User: The target is an EfeO-type cupredoxin-like domain-containing protein from Candidatus Paracaedibacteraceae, possibly just one domain of it.

Target sequence: MMKLKLHYLILGILISTNSVLASTIHVTNHNKKPINIKIVAKEDKNAVTKMEIPAQQESTFTVDSEHLNGKSIYSIKGDTNPFTMGGKCEDLNVEKNYNVTFKNDKVGTSCVAELIK

Starting minibinder, 94 residues: EDVEIKQDDDRNTVTVDGDIEIAVVGKDGPAWNAEDEDEDYKIKEVPYGDNVPQVRVPKDSKVDVEIDDNKIKVKVDDKTVELDGDDGTVKVTQ

What is the site like?

Expert: All structures and outcomes here are computed, and none is measured. The site centers on two target loops, Thr80 to Gly86 and Lys106 to Gly108, with adjoining strands and Lys33. Binder Val14, Val24, Leu83 and Val90 surround target Phe83, while binder Ile67 and Ile72 meet target Val107. Binder Asp50, Asn51 and Asn70 hydrogen-bond to the target's backbone.

User: Each variant is compared with the reference, the best design so far. What does Gly26Tyr/Asp86Trp do to the binder?

Expert: The calculation strongly disfavors it, giving no reliable pose. Binder Gly26 grazes target Met85, and binder Asp86 makes a backbone hydrogen bond to target Lys33. Either aromatic replacement may be too bulky.

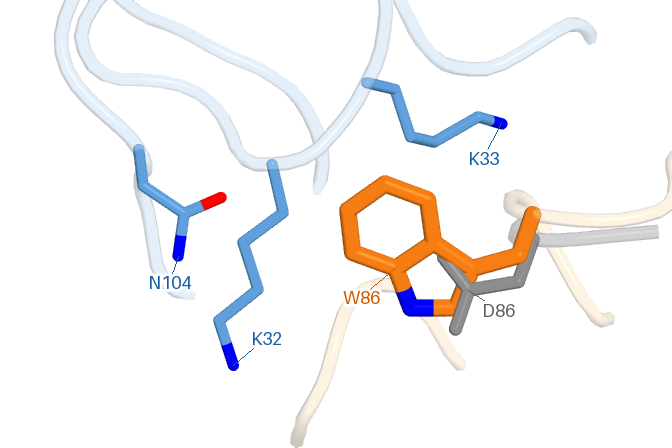
Asp86Trp, overlaid on the reference pose near target Lys32, Lys33 and Asn104, with the old side chain gray, the new orange and target residues blue. Here and below, any dashes link polar atoms that lie close in one sampled model; the text goes by what most predictions agree on, which may be fewer bonds.

User: And Pro53Arg/Asn70Asp?

Expert: A large predicted loss, again without a dependable pose. Binder Asn70 bonds to target Asn81, Lys106 and Gly108, while binder Pro53 skims target Val107. A long, charged arginine may suit that nonpolar spot poorly, but the pair cannot be separated here.

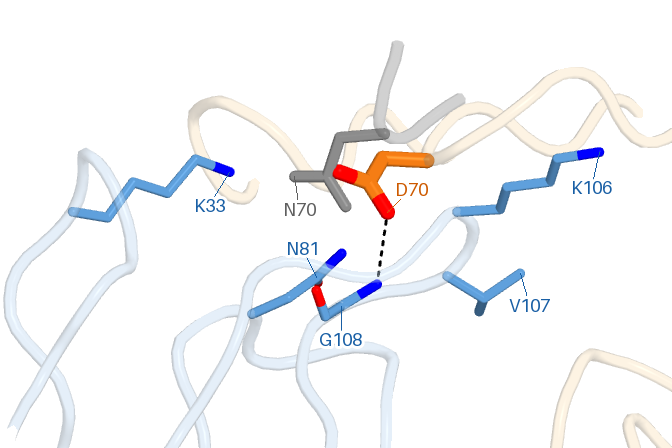
Asn70Asp beside target Lys33, Asn81 and Lys106 to Gly108.

User: What about Val25Leu/Asn51Ser?

Expert: The modelled interface deteriorates sharply, and placement becomes uncertain. Binder Val25 is peripheral, but Asn51 rests on target Thr84 and bonds to the backbone of Met85, Gly86 and Thr109. Serine is plausibly too short to span them.

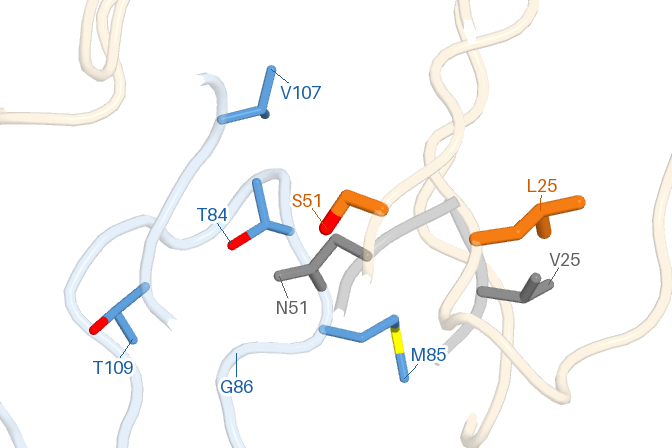
Asn51Ser and Val25Leu with target Thr84 to Gly86, Val107 and Thr109.

User: Asp10Glu/Asp28Glu?

Expert: The prediction is essentially unchanged, so the reference stays. Both loop replacements keep their charge: binder residue 10 still brushes target Met85, and residue 28 still sits near the like-charged target Glu90.

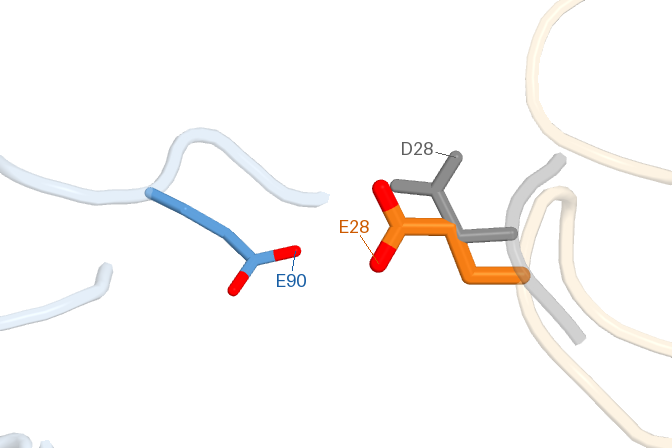
Asp28Glu near target Glu90.

User: How does Gln7Arg/Val25Thr fare?

Expert: It is favored by the calculation and becomes the reference. On the binder's first strand, Arg7 keeps glutamine's hydrogen bond to the backbone of target Pro82, and Thr25 remains marginal. The additions lie elsewhere: binder Tyr48 gains contact with target Asp105 and a bond to the Lys106 backbone, and binder Asn70 settles against target Asn81. This suggests a subtle reseating, attributable to neither replacement alone.

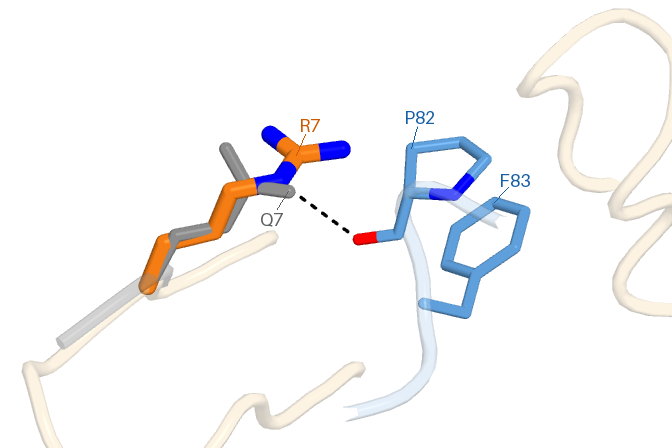
Gln7Arg beside target Pro82 and Phe83.

User: Asn12Val/Tyr48Ser?

Expert: The modelled interface holds about level, and neither is kept. Binder Val12 still meets target Phe83 but loses asparagine's bonds to the target backbone, while Ser48 gives up tyrosine's packing on target Asp105 and Lys106. Binder Arg7 may compensate, gaining a salt bridge to target Asp79 and a bond to the Thr84 backbone, though it also nears Lys77.

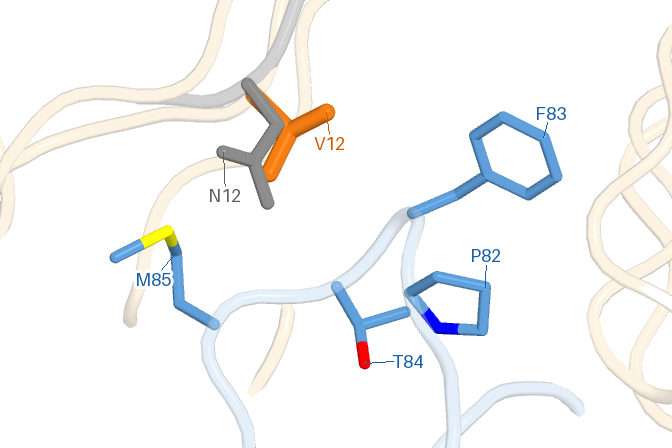
Asn12Val with target Pro82 to Met85.

User: What happens with Asp50Leu/Gly85Gln?

Expert: It is predicted to diminish binding greatly, with no trustworthy pose. Leucine's side chain cannot reproduce binder Asp50's hydrogen bonds to the backbone of target Lys88 and Cys111. Binder Gly85 lies beside target Thr80 to Phe83, where glutamine may not fit.

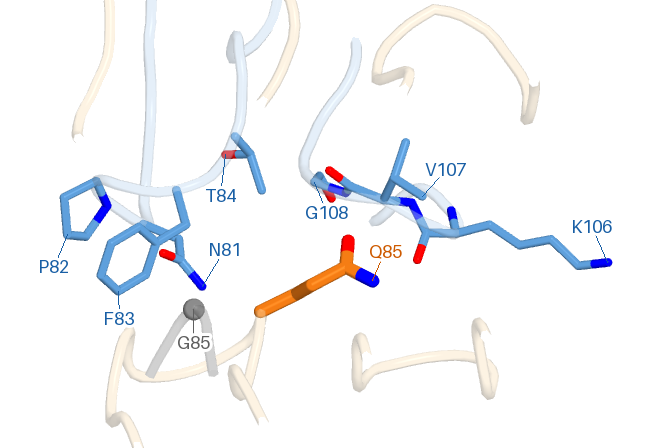
Gly85Gln near target Asn81 to Thr84 and Lys106 to Gly108.

User: Asp10Ile/Asn70Leu?

Expert: This variant is heavily disfavored and finds no convincing pose. Binder Asp10 hardly reaches the target, whereas Asn70 links target Asn81 with Lys106 and Gly108. Removing its polar side chain is the likelier cause.

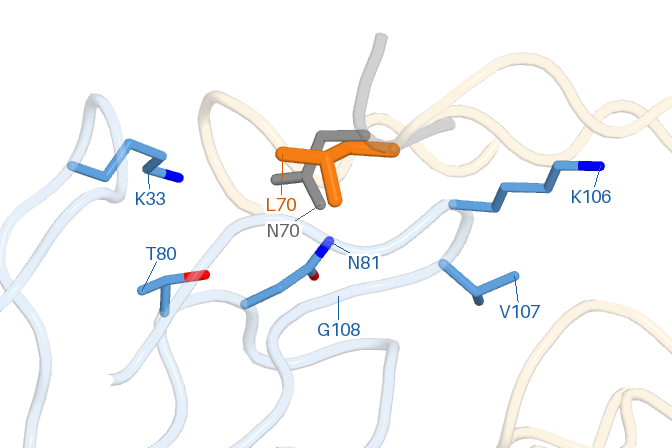
Asn70Leu among target Lys33, Asn81, Lys106 and Gly108.

User: And Gly49Ala/Asn70Leu?

Expert: Another large predicted loss with no settled pose. Binder Gly49 only skirts target Asp105 and Ser110. Alanine could contribute, but the shared leucine strengthens the inference that binder position 70 needs a polar side chain.

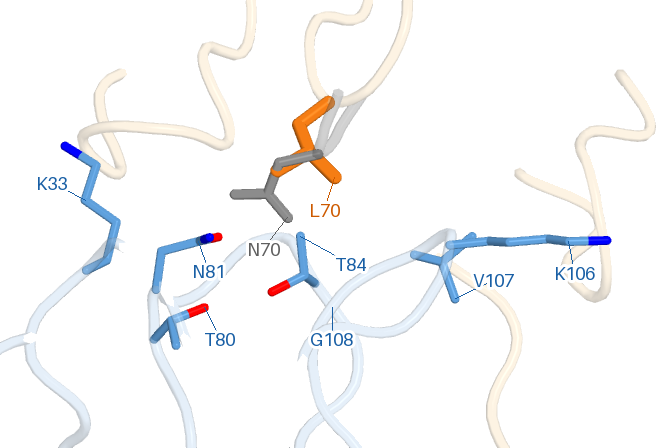
Asn70Leu with target Asn81, Thr84 and Lys106 to Gly108.

User: Asp8Leu/Thr89Ser?

Expert: The modelled interface deteriorates badly. Binder strand positions 8 and 89 only brush target Met85 and Phe83, respectively, before and after. Binder Asn70 loses its packing against target Asn81, but the contacts do not explain so large a drop.

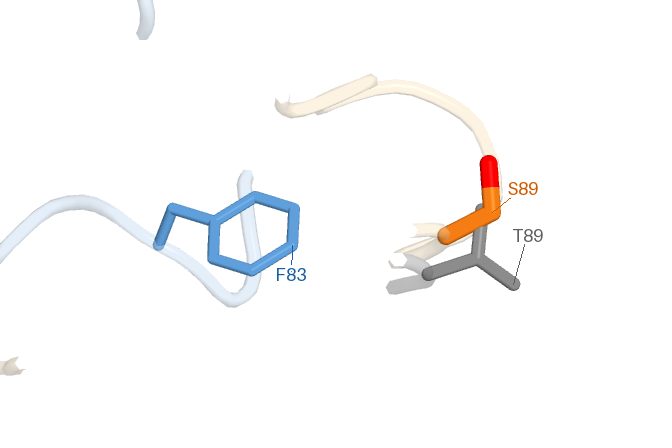
Thr89Ser near target Phe83.

User: What about Lys6Leu/Arg7Ala?

Expert: The calculation disfavors it. Binder position 6 has no lasting target contact either way, but Ala7 loses the bond to target Pro82, presumably lacking reach and a side-chain donor. Binder Tyr48 and Asp69 also lose bonds to the target Lys106 backbone.

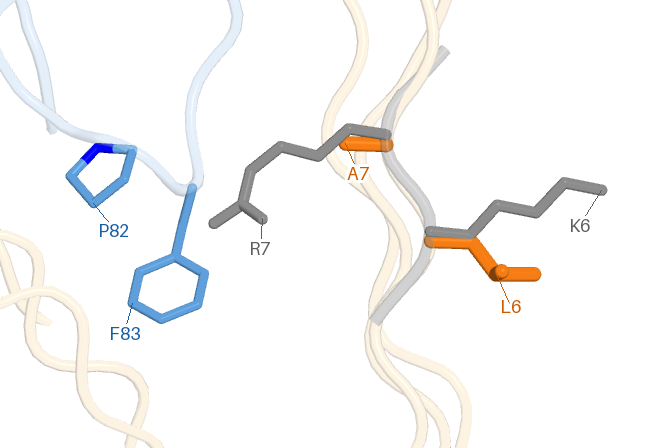
Arg7Ala and Lys6Leu with target Pro82 and Phe83.

User: Asp50Leu/Ile67Val?

Expert: Predicted binding falls steeply. Binder Val67 keeps isoleucine's contacts with target Lys106 and Val107. Leu50 touches target Ser110 and makes a backbone bond to Asp105, but the bonds to Lys88 and Cys111 vanish. Binder Asn12 and Asn51 also slip off target Phe83 and Thr84, suggesting that a polar residue 50 helps align the interface.

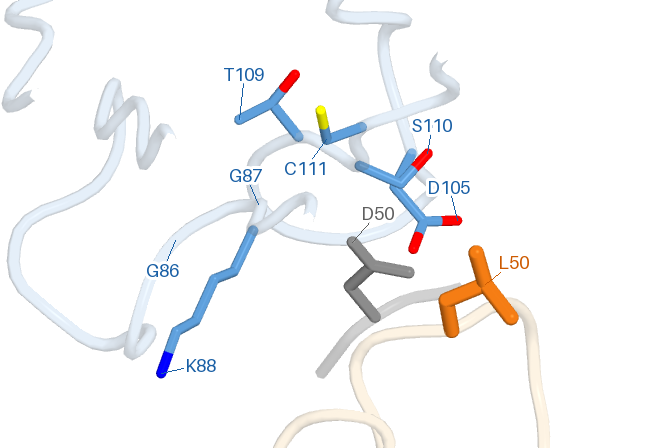
Asp50Leu with target Gly86 to Lys88, Asp105 and Thr109 to Cys111.

User: Tyr48His/Gly85Ala?

Expert: The result is a large predicted loss. Binder His48 still lies against target Lys106 but loses the hydrogen bond to it and the contact with Asp105. Binder Ala85 now presses on target Asn81, while binder Asn70 loses its hold there. Since serine was tolerated at 48 in another pairing, crowding by the added methyl seems likelier.

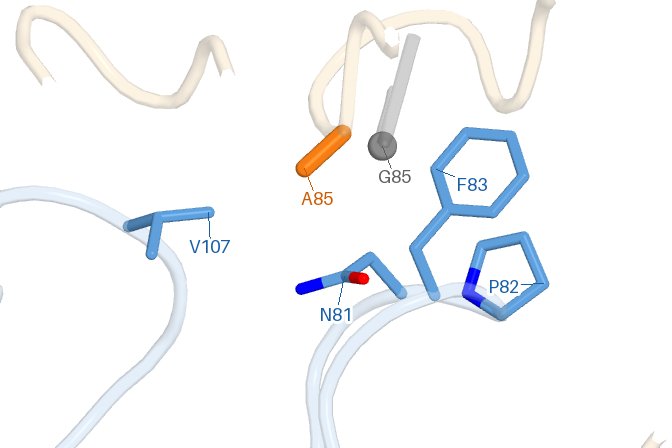
Gly85Ala beside target Asn81 to Phe83 and Val107.

User: Arg7Phe/Lys79Ile?

Expert: It is strongly disfavored, yielding no credible pose. Phenylalanine cannot donate binder Arg7's hydrogen bond to target Pro82. Binder Lys79 has no persistent target contact, though replacing it could affect its own strand.

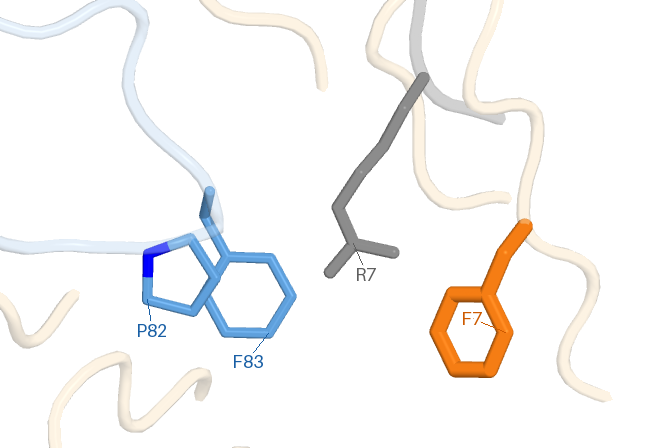
Arg7Phe, overlaid on the reference pose near target Pro82 and Phe83.

User: Arg7Ala/Gly85Ala?

Expert: The modelled interface deteriorates severely. Binder Ala7 again loses target Pro82, and Ala85 only grazes the target. Binder Asn51 shifts from target Thr84 toward Val107, and binder Asn70 loses its bond to target Asn81. That bond breaks in both Ala85 variants, suggesting that glycine leaves necessary room.

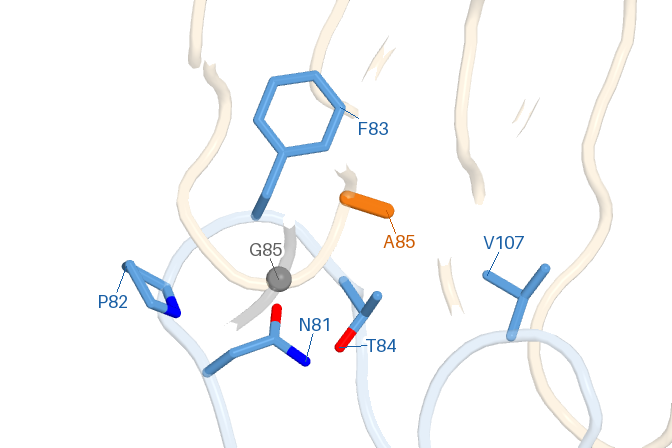
Gly85Ala near target Asn81 to Thr84 and Val107.

User: How about Pro47Lys/Asn70Asp?

Expert: This variant is predicted to boost binding and becomes the reference. Binder position 47 stays off the interface. Asp70 retains asparagine's contacts and adds a salt bridge to target Lys33 and a backbone bond to Asn81, plausibly outweighing the contacts lost by binder Tyr48 and Asp86. The earlier loss with Asp70 may therefore reflect Pro53Arg or the different background.

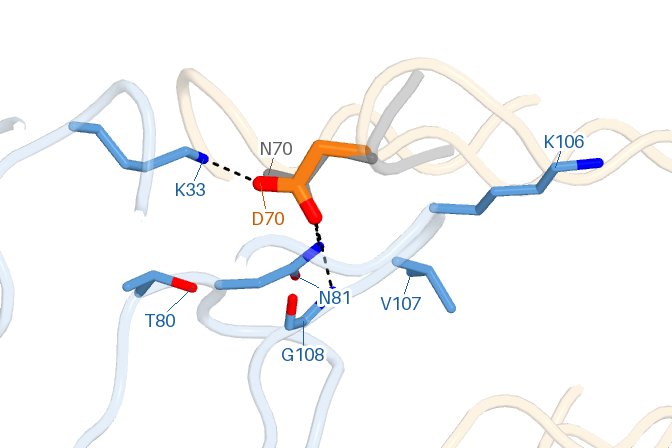
Asn70Asp with target Lys33, Asn81 and Lys106 to Gly108.

User: Thr25Trp/Asp50Gln?

Expert: The calculation is roughly indifferent, and the reference stands. Binder Gln50 loses contact with target Gly87 but keeps the bonds to Lys88, Ser110 and Cys111, suggesting that hydrogen bonding matters more than charge here. Binder Trp25 only skims target Met85, and binder Lys27 gains a salt bridge to target Glu90.

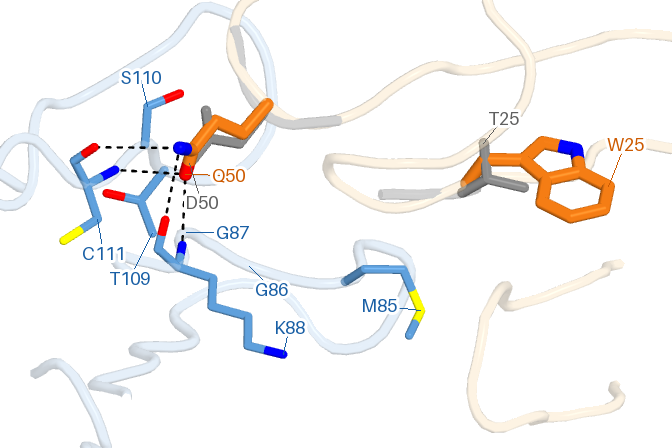
Asp50Gln and Thr25Trp with target Met85 to Lys88 and Thr109 to Cys111.

User: Val24Ile/Asp84Gly?

Expert: A predicted loss. Binder Ile24 meets target Phe83 and Thr84 as valine does, and binder position 84 stays marginal. Binder Asn12 loses contact with target Met85, and binder Asp86 loses a salt bridge to target Lys33. Glycine may loosen its strand, or isoleucine may alter the fit.

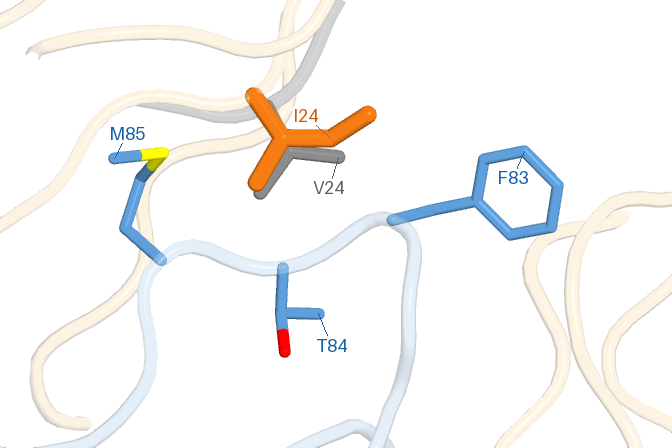
Val24Ile beside target Phe83 to Met85.

User: Asp10Asn/Val46Tyr?

Expert: The modelled interface improves, making this the reference. Binder Asn10 brushes target Met85 as aspartate does, and position 46 remains out of contact. Binder Arg7 takes over from Asn12 in bonding to the target Thr84 backbone and lying against Met85. The benefit appears indirect, and neither replacement can be singled out.

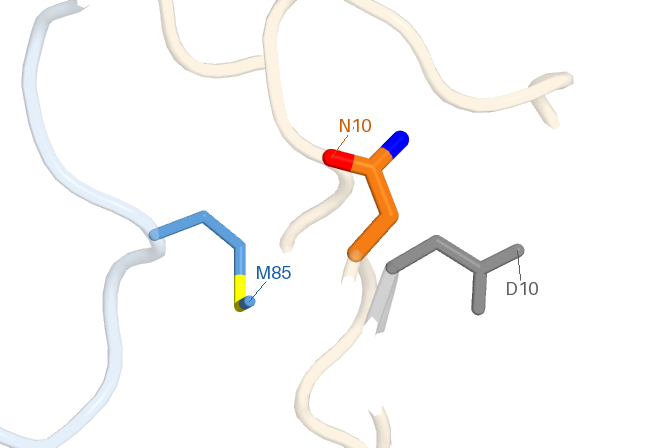
Asp10Asn near target Met85.

User: Which design is best overall?

Expert: That one, carrying Gln7Arg/Asp10Asn/Val25Thr/Val46Tyr/Pro47Lys/Asn70Asp. It shows a large predicted gain over the start, with a confidently modelled interface.

Final sequence: EDVEIKRDDNRNTVTVDGDIEIAVTGKDGPAWNAEDEDEDYKIKEYKYGDNVPQVRVPKDSKVDVEIDDDKIKVKVDDKTVELDGDDGTVKVTQ

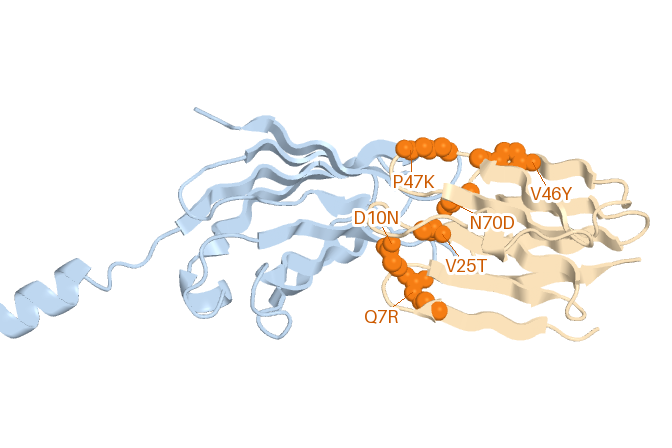
The final complex, with the target pale blue, the binder pale orange and side chains that differ from the start as orange spheres.

User: What does this target want from a binder?

Expert: The predictions favor nonpolar packing surrounded by hydrogen bonds to exposed target backbone. Binder Val14, Val24, Leu83 and Val90 cover target Phe83, and binder Ile67 and Ile72 cover target Val107, though most of these are never varied.

Binder position 7 favors a long donor such as arginine, reaching target Pro82 and Thr84. Position 50 suits aspartate or glutamine, bonding to target Lys88 and Cys111, and position 51 suits asparagine, bonding to target Met85, Gly86 and Thr109. Position 70 favors a short polar residue between the two target loops, with aspartate also pairing with target Lys33. Binder position 85 appears best left as glycine.

Because the replacements come in pairs, these preferences are inferences. The predictions argue against nonpolar side chains at binder positions 7, 50 and 70, shortening Asn51, and adding bulk at Gly85.